# Nanobody substitutions against a DUF4279 domain-containing protein

An arginine on a helix stood out at the modelled binding site of the DUF4279 domain-containing protein from Roseibacillus persicicus, with the starting nanobody's CDR2 loop gathered around it. Nothing was measured in a laboratory: the structures were computed, and each effect was judged from the predicted interface.

Target sequence: MACLHLSTVTLRIIGDDLDPEEVSRLLCCRPTSAQRKGEEIVGKKTGTLRVAKSGSWRFEVSDCENGDLDEQIKGVFRPLSGDITVWRFLASRFKMDLFCGLFMNCSNEGLDVSAESLLALGERGVSLGLNLYGPLENT

Starting nanobody: QVQLVESGGALVQPGGSLRLSCAASGFTVKDEPMRWYRQAPGKEREWVAGMSWDGTFTSYEDSVKGRFTISRDDARNTVYLQMNSLKPEDTAVYYCNVYLTKSYWGQGTQVTVSS

Residues are numbered sequentially along each chain, not by an antibody scheme. Each trial modified the incumbent, the best design up to that point, and was compared with it.

## 1. Position 32

With aspartate in place of Glu32 in CDR1, the nanobody was predicted to bind far worse. The glutamate had formed a salt bridge with Arg30 on a target loop, whereas the variant could not be placed reliably. Aspartate kept the charge, so its shorter reach may have been the problem.

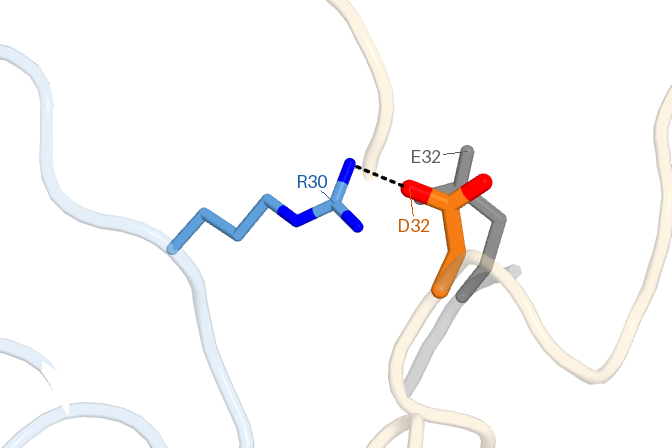
Aspartate in place of Glu32 beside target Arg30, with the old side chain gray, the new one orange and the target blue. Throughout, dashed lines are the polar contacts of just the one model drawn; the description keeps to bonds found in a majority of the models.

## 2. Positions 52 and 54

Alanine in place of Ser52 and glutamate in place of Asp54, both in CDR2, made predicted binding much worse. Ser52 had rested against the target's helical arginine, Arg25, while Asp54 paired with its charge. No dependable arrangement emerged, and the lost hydroxyl could not be judged apart from the longer acid.

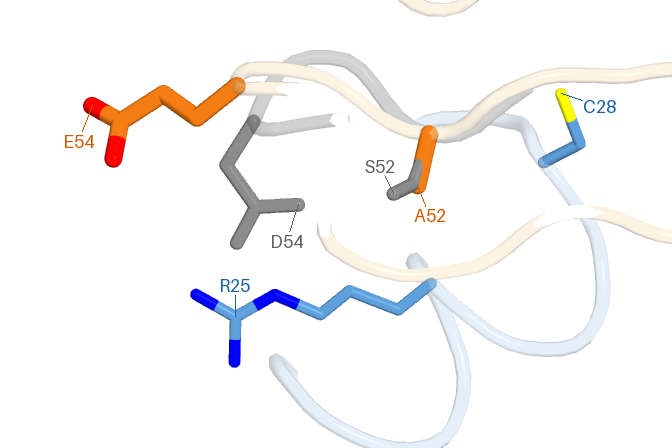
Alanine in place of Ser52 and glutamate in place of Asp54, with target Arg25 and Cys28.

## 3. Positions 30 and 56

A variant with arginine in place of Lys30 in CDR1 and aspartate in place of Thr56 in CDR2 was predicted to bind far worse. Lys30 had made no consistent contact, but Thr56 had hydrogen-bonded to target Arg25. Although another acid near arginine might seem attractive, this pair left the binder's placement uncertain.

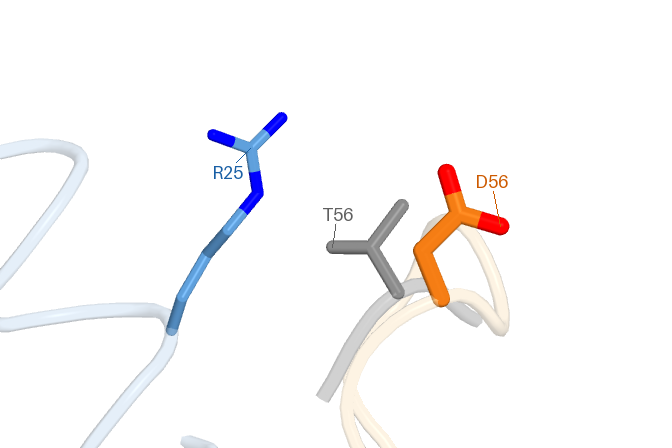
Aspartate in place of Thr56, with target Arg25.

## 4. Position 57

Predicted binding was much worse with glutamine in place of Phe57. This CDR2 ring had lain against Arg25, Leu26 and Val86 on the target's helices. The variant lacked a convincing fit, perhaps because a flexible amide was a poor cover for that largely nonpolar patch.

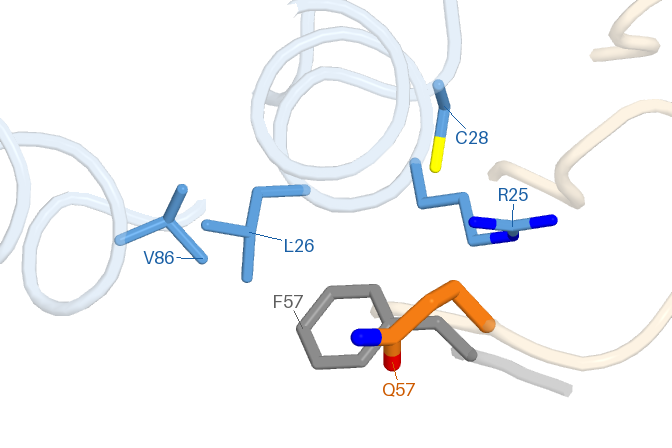
Glutamine in place of Phe57, with target Arg25, Leu26, Cys28 and Val86.

## 5. Positions 32 and 99

Tryptophan in place of Glu32, together with asparagine in place of Tyr99 in CDR3, gave a design predicted to bind far worse. It gave up both the acid paired with target Arg30 and the ring seated against target Phe59, Val61 and Pro79. Either loss could have explained why no reliable complex was modelled.

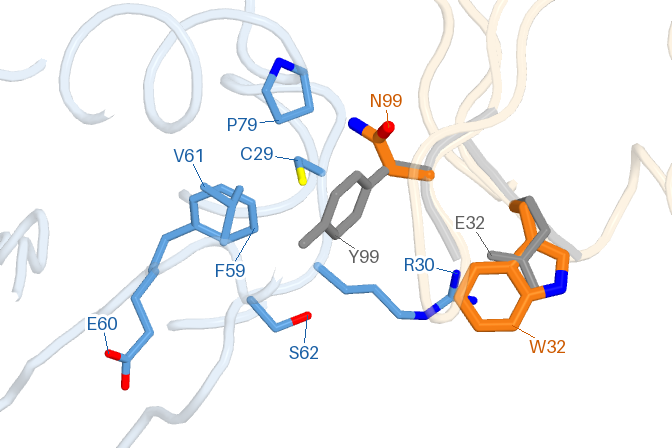
Tryptophan in place of Glu32 and asparagine in place of Tyr99, overlaid on the earlier pose near target Arg30, Phe59, Val61 and Pro79.

## 6. Positions 57 and 99

With glutamate in place of Phe57 and phenylalanine in place of Tyr99, binding was expected to be much worse. The first substitution put a charge where a ring had met target Leu26 and Val86, and the second removed only a hydroxyl. The charge seemed the likelier cause, but the variant's placement was unreliable and neither change was isolated.

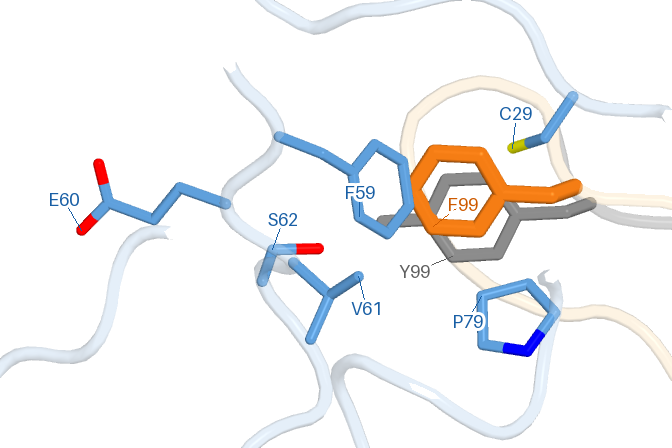
Phenylalanine in place of Tyr99, with target Cys29, Phe59, Val61 and Pro79.

## 7. Position 103

Aspartate in place of Ser103 in CDR3 produced a nanobody predicted to bind far better, which became the incumbent. Serine had only grazed target Asp63, whereas aspartate formed a salt bridge with Arg78 on a target helix, a plausible source of the gain. A close approach of like charges, binder Asp62 and target Asp83, also disappeared.

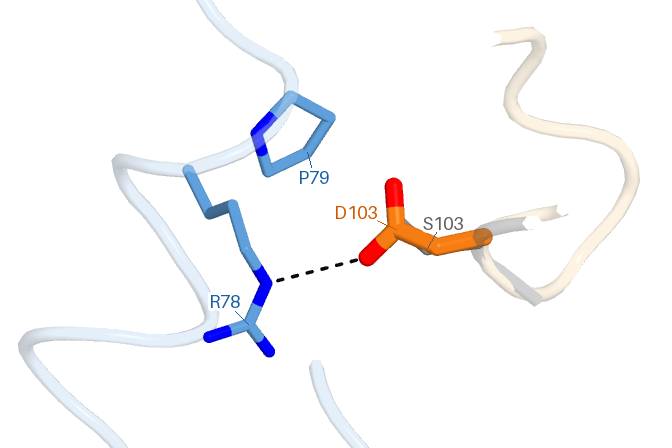
Aspartate in place of Ser103, with target Arg78 and Pro79.

## 8. Position 54

With tyrosine in place of Asp54, the design was predicted to bind far worse than the new incumbent. The salt bridge to target Arg25 vanished, the tyrosine found no lasting partner, and the nanobody sat differently on the target. The small acid had probably helped to orient CDR2.

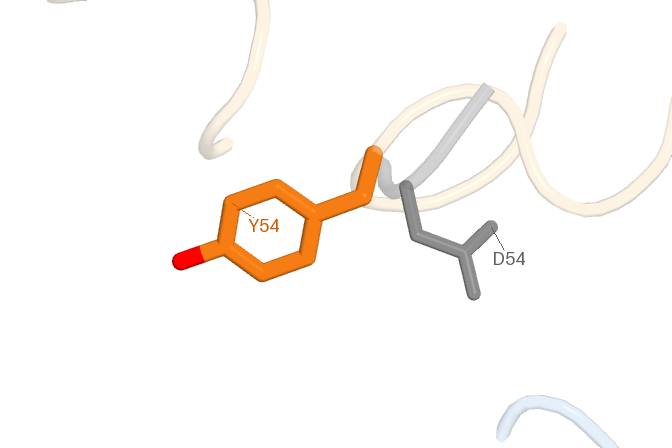
Tyrosine in place of Asp54, with the old binder overlaid on the new pose.

## 9. Positions 52 and 54

Combining tyrosine in place of Ser52 with asparagine in place of Asp54 led to much worse predicted binding. Both original residues had touched target Arg25, and no trustworthy arrangement replaced theirs. Added bulk, lost charge or both may have disturbed the fit around the arginine.

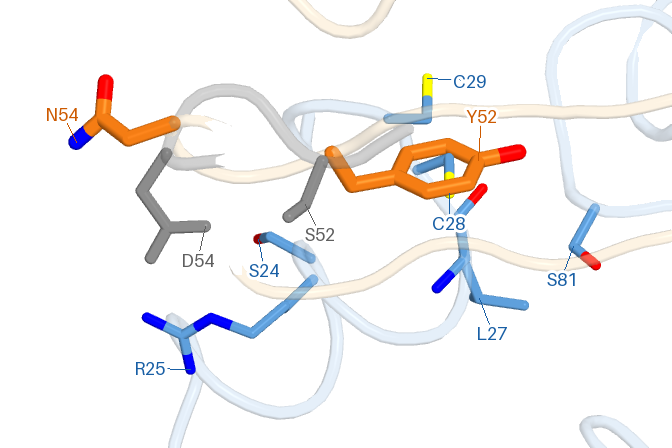
Tyrosine in place of Ser52 and asparagine in place of Asp54, overlaid on the earlier pose near target Ser24, Arg25 and Cys28.

## 10. Positions 52 and 57

The design carrying tyrosine in place of Ser52 and leucine in place of Phe57 was predicted to bind far worse. Tyr52 kept the contact with target Arg25, added Ser24 and hydrogen-bonded to Glu21, but binder Trp53 lost its hold on those same residues. Leu57 still met target Arg25 and Leu26 but missed Val86. The new contacts apparently did not repay the lost aromatic packing.

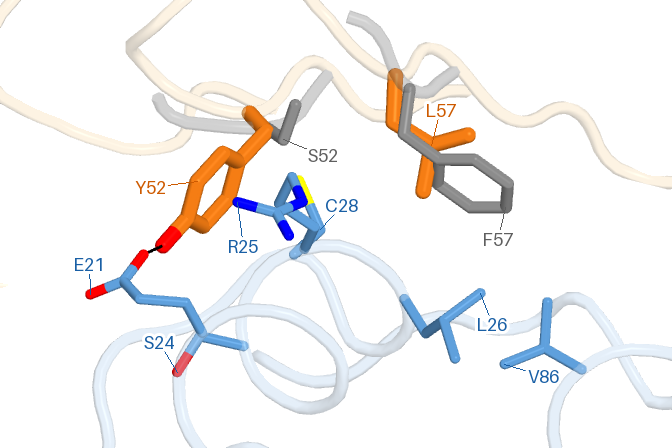
Tyrosine in place of Ser52 and leucine in place of Phe57, with target Glu21, Ser24, Arg25, Leu26 and Val86.

## 11. Positions 52 and 59

Alanine in place of Ser52 and asparagine in place of Ser59, both in CDR2, left predicted binding much worse. Ala52 still touched target Arg25. Asn59 retained serine's contacts with target Ser81 and Asp83 and added a hydrogen bond to the Leu26 backbone. Binder Trp53 lost target Glu21, and binder Asp62 again approached target Asp83, but these shifts did not readily explain so large a drop.

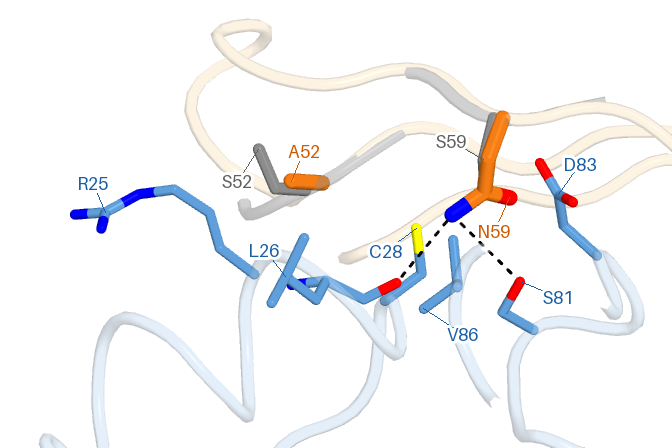
Alanine in place of Ser52 and asparagine in place of Ser59, with target Arg25, Leu26, Ser81 and Asp83.

## 12. Position 57

Given isoleucine in place of Phe57, the nanobody was predicted to bind far worse and could not be positioned with confidence. Hydrophobicity alone seemed insufficient: target Arg25, Leu26 and Val86 may have suited a flat ring better than a branched chain.

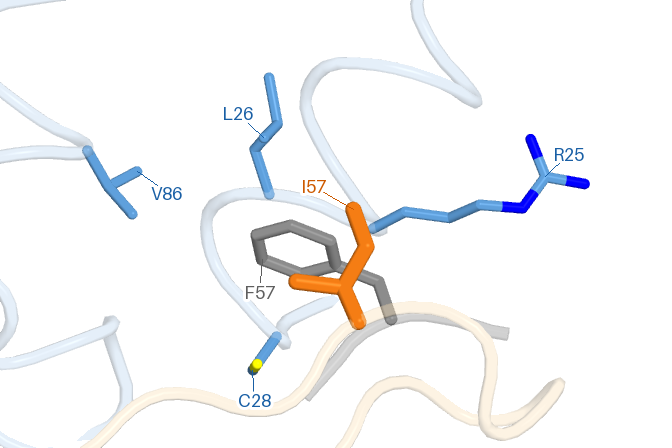
Isoleucine in place of Phe57, with target Arg25, Leu26, Cys28 and Val86.

## 13. Positions 51 and 54

Much worse binding was predicted for phenylalanine in place of Met51 with glutamate in place of Asp54. Within CDR2, Met51 had only brushed target Cys28, while Asp54 had paired with target Arg25. Without a dependable model of the complex, the bulkier ring and the longer acid both remained possible causes.

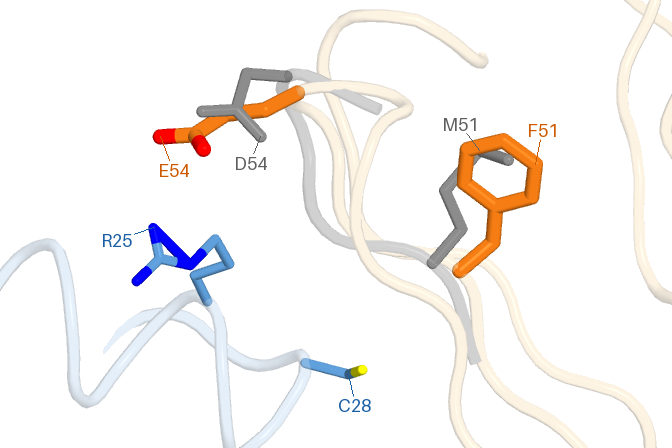
Phenylalanine in place of Met51 and glutamate in place of Asp54, with target Arg25 and Cys28.

## 14. Position 53

Tyrosine in place of Trp53 in CDR2 yielded a variant predicted to bind far worse. Tryptophan had covered Glu21, Ser24 and Arg25 on the target helix. Tyrosine leaned on target Arg30 instead, and binder Thr56 lost its hydrogen bond to target Arg25. The broader indole probably held the loop against the helix more effectively.

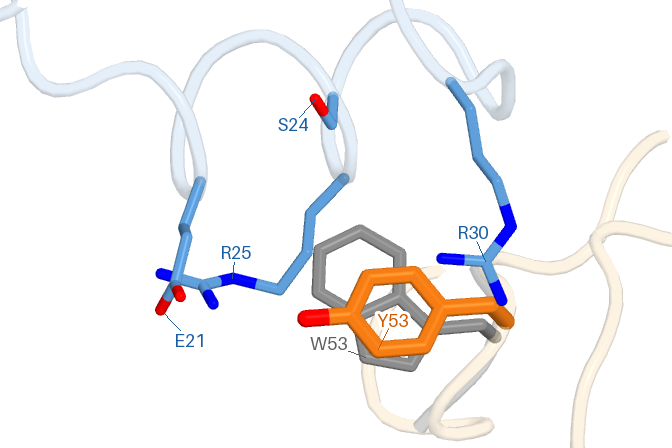
Tyrosine in place of Trp53, with target Glu21, Ser24, Arg25 and Arg30.

## 15. Positions 101 and 103

With glycine in place of Thr101 and glutamine in place of Asp103, both in CDR3, the design was predicted to bind better and became the incumbent. Position 101 had no steady partner before or after. Gln103 exchanged the salt bridge for packing against target Arg78 and Pro79.

In the binder's framework, Glu44 gained packing against target Lys74, and Tyr60 gained a backbone hydrogen bond to target Asp83, although Asp62 moved near that acid again. Glycine's flexibility or glutamine's reach may have improved the seating, but neither was tested alone.

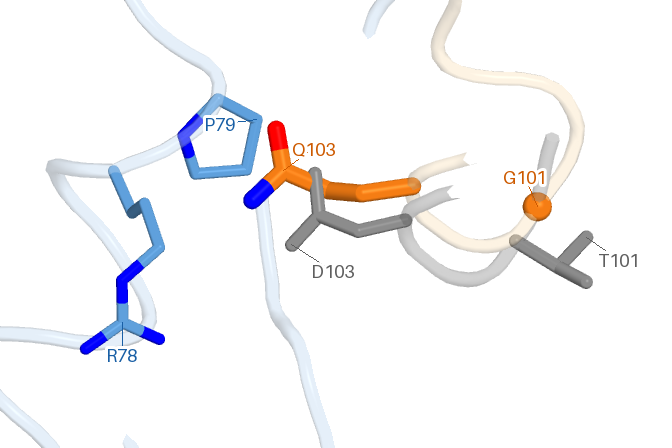
Glycine in place of Thr101 and glutamine in place of Asp103, with target Arg78 and Pro79.

## 16. Position 57

Tyrosine in place of Phe57 gave a design predicted to bind worse, so the incumbent stayed. The ring still met target Arg25, Leu26 and Val86, and the contacts therefore did not explain the decline. A hydroxyl may have been costly to accommodate beside nonpolar side chains.

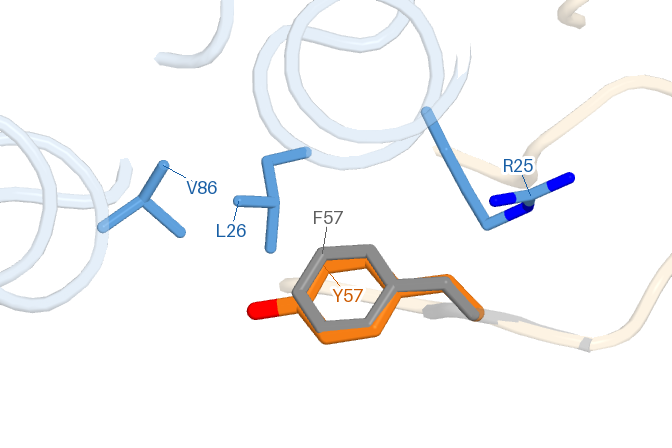
Tyrosine in place of Phe57, with target Arg25, Leu26 and Val86.

## The resulting design

The best design came from trial 15, carrying glycine in place of Thr101 and glutamine in place of the original Ser103. It was predicted to bind far better than the starting nanobody, and its interface was modelled with confidence.

Final sequence: QVQLVESGGALVQPGGSLRLSCAASGFTVKDEPMRWYRQAPGKEREWVAGMSWDGTFTSYEDSVKGRFTISRDDARNTVYLQMNSLKPEDTAVYYCNVYLGKQYWGQGTQVTVSS

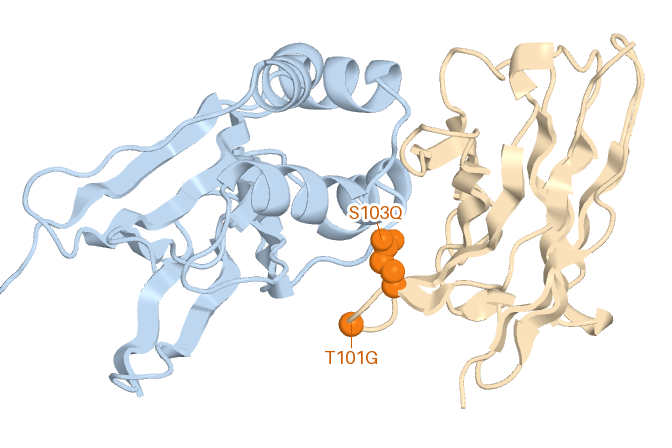
The whole final complex, with the target pale blue, the binder pale orange and the side chains that differ from the start as orange spheres.

## What this target wants from a binder

The predictions favored keeping the original CDR2 around target Arg25: a broad tryptophan at binder position 53, a short acid at 54, and phenylalanine at 57 reaching target Leu26 and Val86. They also favored glutamate over aspartate at binder position 32, opposite target Arg30. The binder's Ser52, Thr56, Ser59 and Tyr99 contributed contacts too, but were replaced only in paired substitutions, so their individual requirements remained uncertain.

The predicted gains came in CDR3, facing target Arg78 and Pro79. Aspartate at binder position 103 did far better than serine, and glutamine accompanied by Gly101 did better still. This suggested a preference for a polar side chain able to reach Arg78, whether charged or not.

The predictions argued against shortening the acid at binder position 32, shrinking the ring at 53, putting a bulky neutral residue at 54, or using a polar or branched side chain at 57. Around the target's Arg25 and Arg30, even conservative substitutions were disfavored.